# An antibody Fv at the loops and strands of a DUF2914 domain

The surface covered by the binder consists of several loops and short stretches of strand on a DUF2914 domain-containing protein from Gammaproteobacteria. It presents a mixture of acidic, aromatic and aliphatic side chains, interspersed with glycines.

Target sequence: MCKTLVRAMVASALMLVFSLPAWAEGTIARAQFSTDVIDREPIDDIGPTVKVEYGEIQKVYFFTDLRDMSGTRVVHRWTLDGDSQAEVAFDIGGDRWRVWSSKRLLPGFDGKWAVEIVQDGEIIETRSFDYVDDY

Starting antibody Fv: VH: EVQLVQSGAEVKKPGSSVKVSCKASGGTFRGVYISWVRQAPGQGLEWMGVIFPGYGITNYAQKFQGRVTITADESTSTAYMELSSLRSEDTAVYYCARSLVNFRALAYWGQGTLVTVSS VL: NFMLTQPHSVSESPGKTVTISCTRSSGNIERNGVQWYQQRPGSAPTTVIYENNKRPSGVPDRFSGSIDSSSNSASLTISGLKTEDEADYYCQSARSINIYLVFGGGTKLTVL

This is the structural model for those sequences.
Amino acid sequence: MCKTLVRAMVASALMLVFSLPAWAEGTIARAQFSTDVIDREPIDDIGPTVKVEYGEIQKVYFFTDLRDMSGTRVVHRWTLDGDSQAEVAFDIGGDRWRVWSSKRLLPGFDGKWAVEIVQDGEIIETRSFDYVDDY
Amino acid sequence: EVQLVQSGAEVKKPGSSVKVSCKASGGTFRGVYISWVRQAPGQGLEWMGVIFPGYGITNYAQKFQGRVTITADESTSTAYMELSSLRSEDTAVYYCARSLVNFRALAYWGQGTLVTVSS
Amino acid sequence: NFMLTQPHSVSESPGKTVTISCTRSSGNIERNGVQWYQQRPGSAPTTVIYENNKRPSGVPDRFSGSIDSSSNSASLTISGLKTEDEADYYCQSARSINIYLVFGGGTKLTVL
């Protein structure tokens, strides 16, 4: 309940429900890496290791099934060995909200890939896989 | 054993285009990175772009975006770099270079192709 | 985007040791890696160091590479300096996301 923070200046506010937002709203019912998302569902659950394949374009999807997070902003922050690679933001519009993002994995980008799930600026969960080059 | 042999020197007029070839031998062509690097007279090395043969995945330095096109022909193991709308400041030696597995390291270099742009 | 800064020139006597620096303006130099290339006049570059400190086959062990993480810099060190080491030396690194390479401005090594 952190939305009407700006109105606090009106001084008639009060119910300090805003930035208490030190905690997550709602839950993550599912979070998984997949080789594809079809009909809004991941087709598999891959990990903990993905091997580099030369001569192919590998693509990894990250799927999250978000519950009771309506009105918040959720970000999939992709990292490689802790370095930010991409961010994909979602405005959550309902009590059940499925979102996914993806990254193409190319040779030379081996390492620990992770997605940080960020809700309104706070990391609430992280999932990872190792992208391994056996060459 | 890996060799990159480039096409010969060229003299071009301003406003024209040039296409330099780079034939690879002695190793795999698909699934390795080929970069193009140029060097103007008396100047340093300047990266132009890269191709990942087999899928046509490319990336270009912003300075050359819109003027450079890098292609590859797997059947001949040959990469090409085409630079359009040539100006006198494009006078340079153009190198192709093949990476190791790690795209970051340019392990094998072609002999260079001098392109002179003059009226 | 980032830059790699090298000294314009260095000089040293035969038999001595020289160090050429390469400072990365942003992003972690160690994780993104540093390559070093030697270019003699009229010739294509050749690789003398890759992945911070590794030598290709055929490169003498008097060539070494190192990283100083605190200054976000790399160094090429050439010991037992020979007249044939007189060349231009370039450091090179990559961005952490796309396939995008950046060269330093180059350092002319003179062996006197």

All structures, and all judgements of whether an edit helps, harms or preserves binding, come from computation rather than measurement. Binder residues are marked HC (heavy chain) or LC (light chain), unmarked residues belong to the target, and numbering is sequential along each chain. Each mutant is made from and compared with the reference, the best design up to that point.

## CDR-L3

Mutant 1, with arginine in place of LC Ile99, scores below the starting design. Neither molecule can be placed reliably on the target, so contacts do not explain the cost of exchanging a hydrophobic side chain for a charged one.

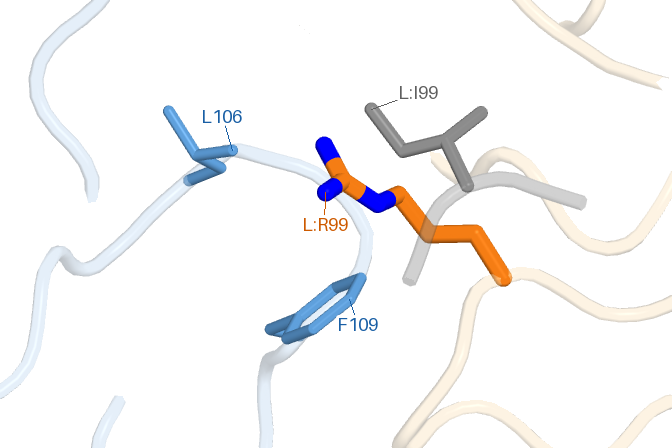
Arginine (new, orange) in place of LC Ile99 (old, gray), with target Leu106 and Phe109 (blue). In every panel, a dashed line is a polar contact in that particular model; the text counts only contacts that most of the models share.

Threonine in place of LC Ile97 leaves mutant 2 about level with the reference, and the edit is not kept. The smaller, more polar residue only grazes Ser84, Gln85 and Phe109, which suggests a peripheral position.

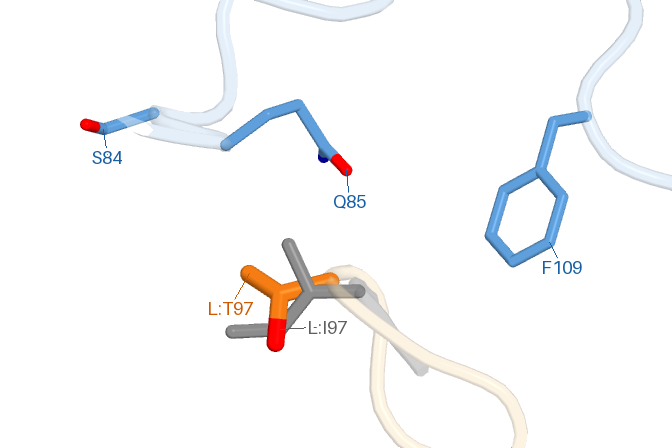
Threonine in place of LC Ile97, with target Ser84, Gln85 and Phe109.

In mutant 3, phenylalanine in place of LC Ile99 is expected to enhance affinity, and this design becomes the reference. The new ring lightly touches Phe109. A nonpolar neighbour may explain why phenylalanine fares better here than arginine, although the contact is slight.

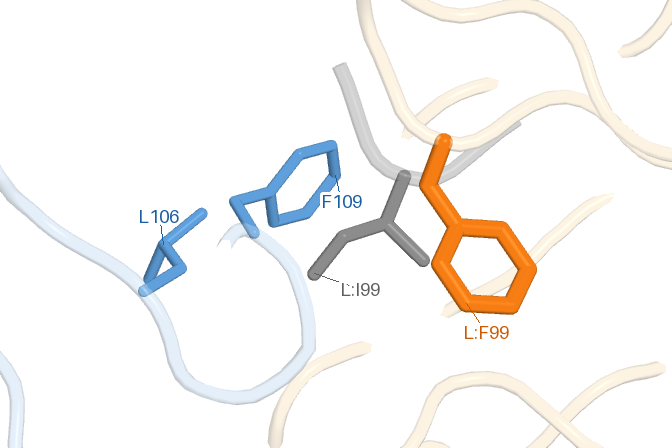
Phenylalanine in place of LC Ile99, with target Leu106 and Phe109.

## CDR-H3 with CDR-L3 and CDR-H1

Mutant 4 combines tyrosine in place of HC Val101 with aspartate in place of LC Asn98, and scores far below the reference. Beforehand, the CDR-H3 valine rests against Tyr54 and the asparagine brushes Phe109; afterwards, no dependable binding mode emerges. Either the added bulk or the new charge could be responsible.

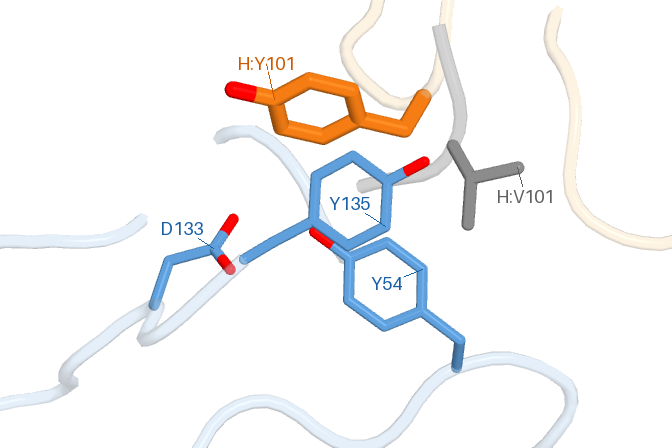
Tyrosine in place of HC Val101, with target Tyr54, Asp133 and Tyr135.

With tyrosine in place of HC Val101 and valine in place of LC Ser96, the modelled interface of mutant 5 deteriorates sharply. The serine lies against Asp83 and forms a hydrogen bond that a valine side chain cannot supply. The mutant's orientation is uncertain, and the two effects cannot be separated.

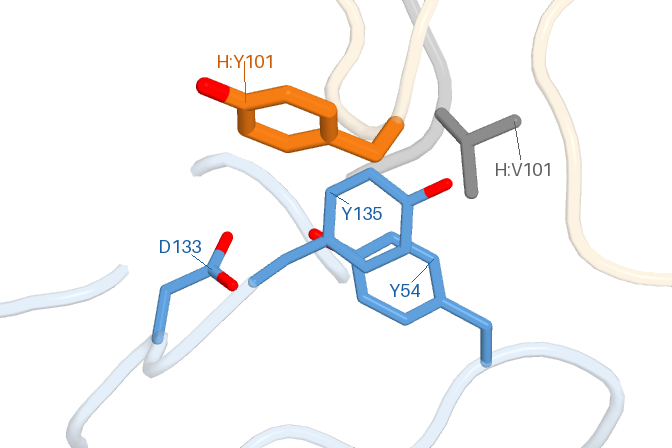
Tyrosine in place of HC Val101, shown with target Tyr54, Asp133 and Tyr135.

Lysine in place of HC Arg104 and valine in place of LC Ser96, paired in mutant 6, are expected to reduce affinity greatly. The CDR-H3 arginine hydrogen-bonds to the Gly108 backbone and leans on Phe109, a dual role that may need its flat guanidinium group. With the serine also gone, no clear complex is predicted.

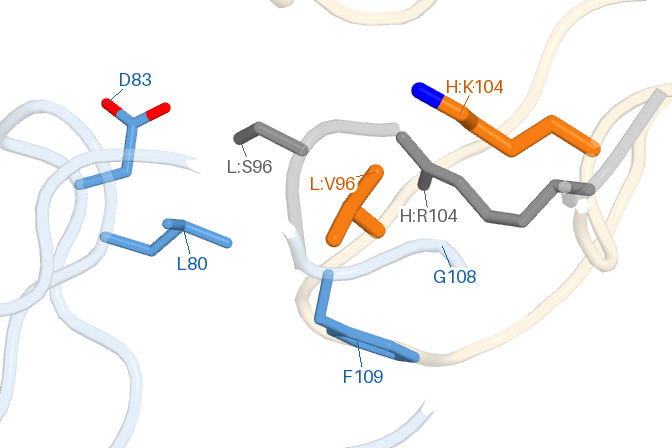
Valine in place of LC Ser96 and lysine in place of HC Arg104, with target Leu80, Asp83, Gly108 and Phe109.

Mutant 7 carries alanine in place of HC Gly31, tyrosine in place of HC Val101, serine in place of LC Arg95 and valine in place of LC Ser96. It scores above the reference and replaces it. Whereas the CDR-H1 glycine only skims Gly55, the alanine packs against Tyr54 and hydrogen-bonds through its backbone to Tyr135. HC Tyr101 leaves Tyr54 for a faint contact with Tyr135, and LC Val96 exchanges Asp83 for Phe109. Neither residue at LC position 95 engages the target steadily.

Elsewhere, HC Arg30 gains bonds to Gly55 and Glu56 and HC Tyr33 gains packing against Pro107, while HC Asn102 loses its bonds to Gly55 and Gly108 and HC Arg104 leaves Phe109. Comparison with mutant 5 suggests that HC Ala31, LC Ser95 or both allow a rearrangement that accommodates the other edits.

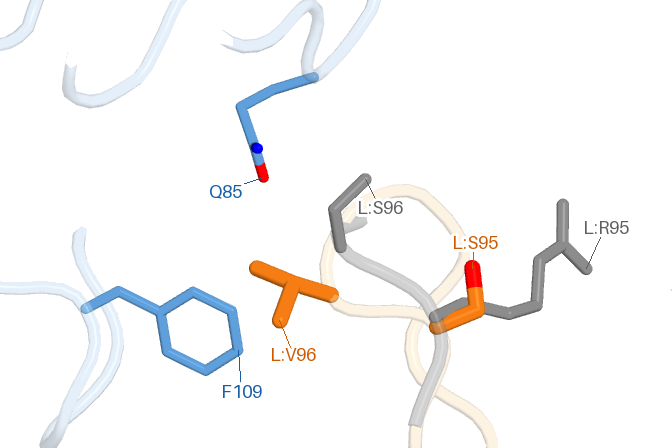
Valine in place of LC Ser96 and serine in place of LC Arg95, with target Gln85 and Phe109 and the old binder superposed on the new pose.

## CDR-H1, CDR-H2 and CDR-L1

Mutant 8 has tyrosine in place of both HC Arg30 and HC Phe52, arginine in place of HC Tyr55 and lysine in place of LC Arg31. It scores far below the reference and cannot be positioned with confidence. All the replaced residues engage the target: the arginines form salt bridges with Glu56 and Asp83, respectively, and both CDR-H2 rings lie against Ile57. No single edit can be blamed.

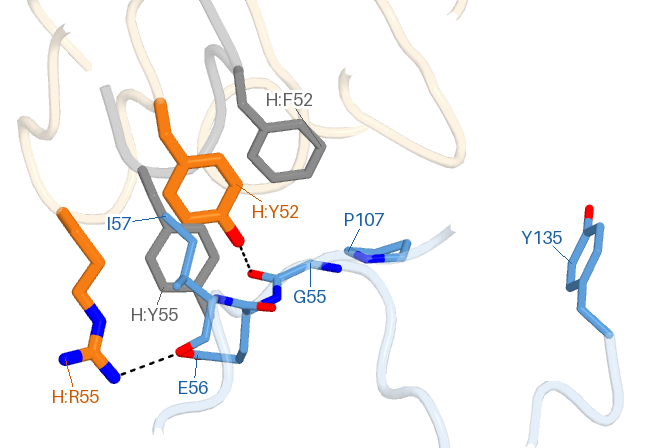
Tyrosine in place of HC Phe52 and arginine in place of HC Tyr55, with target Gly55, Glu56, Ile57 and Pro107.

Asparagine in place of HC Tyr33, in mutant 9, is expected to reduce affinity severely. The CDR-H1 tyrosine packs against Pro107 and hydrogen-bonds to its backbone. Asparagine is probably too short to do both, and the binding mode becomes uncertain.

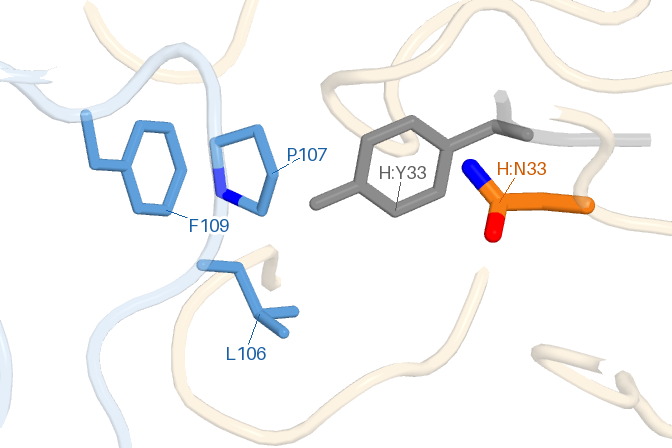
Asparagine in place of HC Tyr33, with target Leu106, Pro107 and Phe109.

Mutant 10 puts serine in place of LC Arg31, and the modelled interface deteriorates markedly. The CDR-L1 arginine bonds to the Asp81 backbone and pairs with Asp83, whereas serine makes no lasting contact. Heavy-chain hydrogen bonds to Tyr135 and Ile57 also disappear, so the long cationic side chain may help orient the whole Fv.

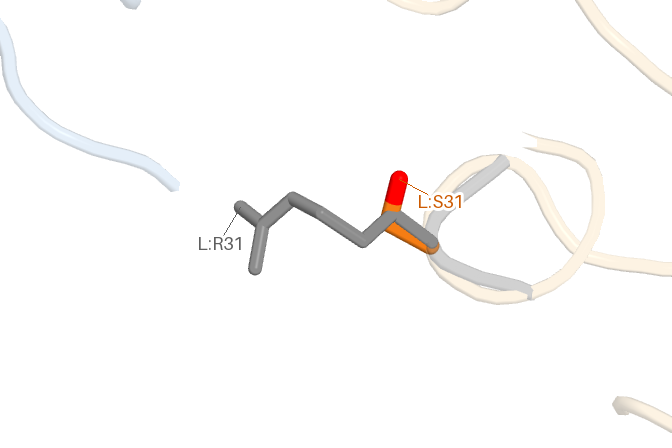
Serine in place of LC Arg31, with the old binder superposed on the new pose.

Tyrosine in place of HC Phe52, alone in mutant 11, scores below the reference. Phenylalanine sits against Gly55, Ile57 and Pro107, while tyrosine meets Ile57 and Leu106. CDR-H1 also loses contacts with Tyr54, Gly55 and Tyr135, suggesting that the hydroxyl fits only if the binder shifts.

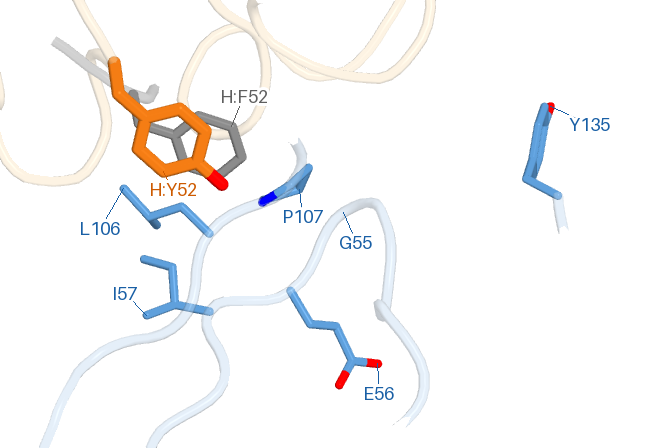
Tyrosine in place of HC Phe52, with target Gly55, Ile57, Leu106 and Pro107.

Mutant 12 brings together tyrosine in place of HC Arg30, phenylalanine in place of HC Tyr55, asparagine in place of HC Ile57 and histidine in place of LC Arg31. It scores far below the reference, with no reliable placement. The isoleucine makes only marginal contact, so the likelier causes are removal of the salt-bridging arginines and of the tyrosine hydroxyl, given that HC Tyr55 hydrogen-bonds to Glu56 and the target's Ile57 backbone.

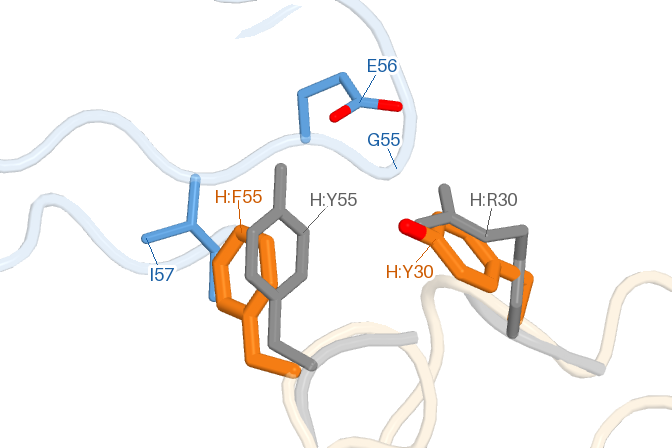
Phenylalanine in place of HC Tyr55 and tyrosine in place of HC Arg30, superposed on the earlier pose, with target Gly55, Glu56 and Ile57.

With tyrosine in place of LC Asn32, the modelled interface improves, and mutant 13 becomes the reference. The asparagine has no persistent target partner, but the tyrosine hydrogen-bonds to Asp83, presumably because it reaches farther.

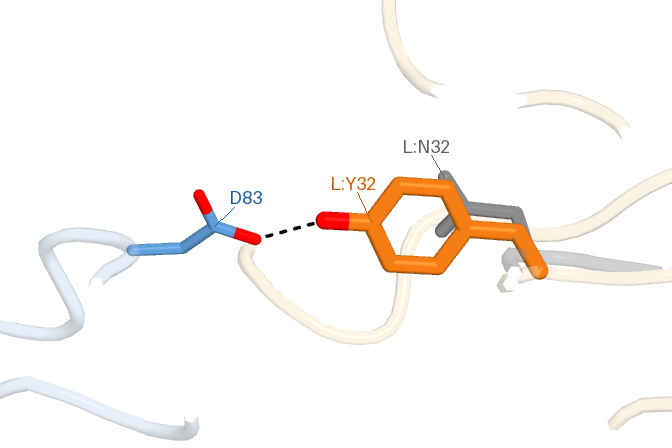
Tyrosine in place of LC Asn32, with target Asp83 and the old binder superposed on the new pose.

## The base of CDR-H3

Glycine in place of HC Ser99 puts the score of mutant 14 far below the reference and leaves its placement unresolved. The serine makes no steady contact with the target, so direct interactions offer no explanation. Glycine may make the loop too flexible.

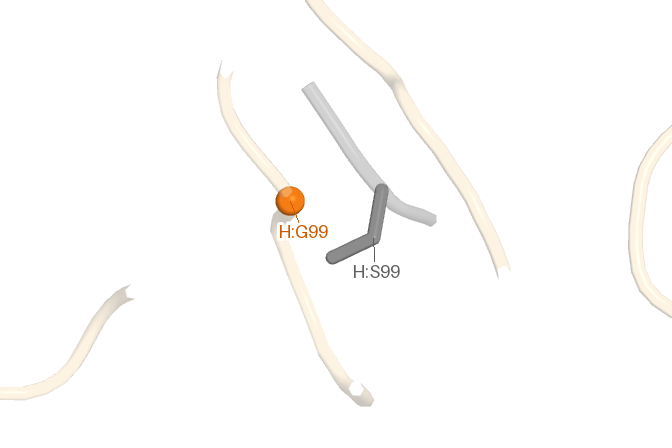
Glycine in place of HC Ser99.

## The light-chain loops and CDR-H2

In mutant 15, proline in place of LC Val96 and isoleucine in place of LC Phe99 are together expected to enhance affinity, and both are carried forward. The valine's packing against Phe109 gives way to a hydrogen bond between the proline backbone and Gln85. Isoleucine, the starting residue, covers Leu106 and Phe109 as phenylalanine does. Proline may stiffen CDR-L3 favorably, but its contribution is not isolated.

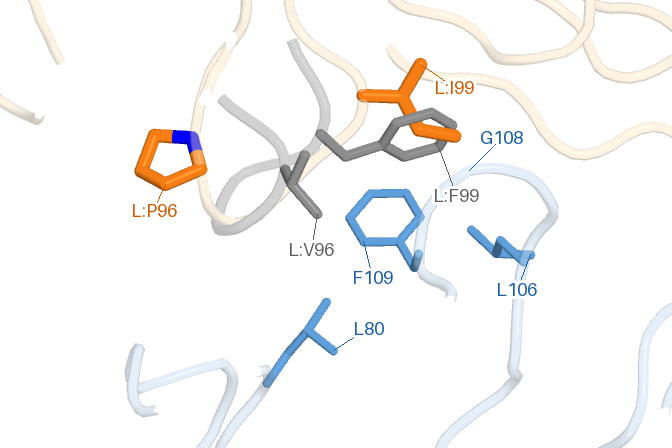
Proline in place of LC Val96 and isoleucine in place of LC Phe99, with target Leu80, Leu106, Gly108 and Phe109.

Mutant 16 contains methionine in place of HC Tyr55, histidine in place of LC Tyr32, threonine in place of LC Ile97 and asparagine in place of LC Ile99. The modelled interface deteriorates greatly, and no trustworthy arrangement remains. The edits remove tyrosines that bond to Glu56 and Asp83 and make the partner of Leu106 and Phe109 polar. Any of these could matter; the threonine, neutral in mutant 2, is less suspect.

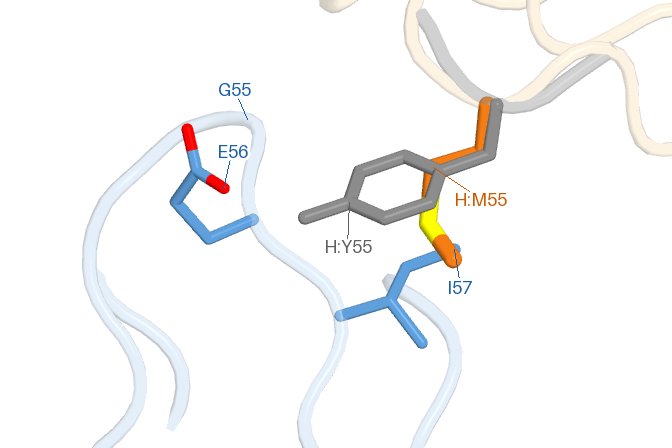
Methionine in place of HC Tyr55, superposed on the earlier pose, with target Gly55, Glu56 and Ile57.

Mutant 17, with asparagine in place of LC Tyr32, scores far below the reference. This position's bond to Asp83 vanishes, and CDR-H1 loses its Glu56 salt bridge and Tyr54 packing. New CDR-H3 contacts with Tyr54, Pro107 and Gly108 apparently do not compensate, supporting the value of tyrosine's reach inferred from mutant 13.

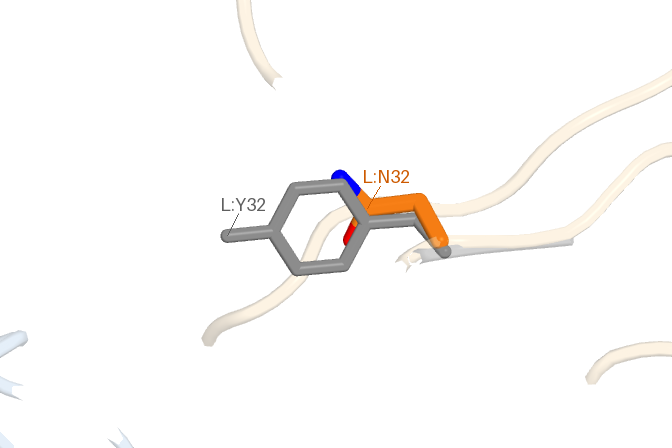
Asparagine in place of LC Tyr32, with the old binder superposed on the new pose.

## The whole interface

Mutant 15 is the best design overall, scoring far above the start with a confidently predicted interface. It differs from the start by HC Ala31, HC Tyr101, LC Tyr32, LC Ser95 and LC Pro96.

Final sequence: VH: EVQLVQSGAEVKKPGSSVKVSCKASGGTFRAVYISWVRQAPGQGLEWMGVIFPGYGITNYAQKFQGRVTITADESTSTAYMELSSLRSEDTAVYYCARSLYNFRALAYWGQGTLVTVSS VL: NFMLTQPHSVSESPGKTVTISCTRSSGNIERYGVQWYQQRPGSAPTTVIYENNKRPSGVPDRFSGSIDSSSNSASLTISGLKTEDEADYYCQSASPINIYLVFGGGTKLTVL

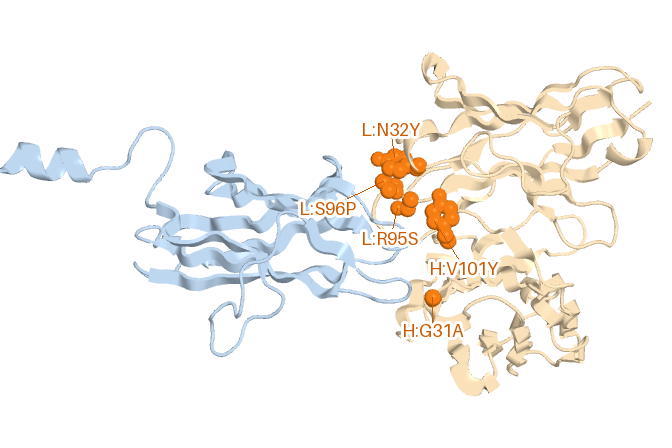
The final complex, with the target in pale blue, the binder in pale orange and side chains that differ from the start as orange spheres.

The predictions favor an arginine and a tyrosine at each of two acidic sites: HC Arg30 and HC Tyr55 at Glu56, and LC Arg31 and LC Tyr32 at Asp83. Single edits support the light-chain pair, whereas the heavy-chain pair is tested only in combinations. Around Pro107, they favor the aromatic rings of HC Tyr33 and HC Phe52.

Nonpolar side chains suit the remaining patches, with LC Ile99 and HC Phe103 against Phe109 and the small HC Ala31 against Tyr54. HC Tyr101 rests on Tyr135, while HC Arg104 and the LC Pro96 backbone add hydrogen bonds. The models disfavor short replacements for HC Tyr33, LC Arg31 or LC Tyr32, a hydroxyl on HC Phe52, glycine at HC position 99 and, more tentatively, charged or polar residues at LC position 99.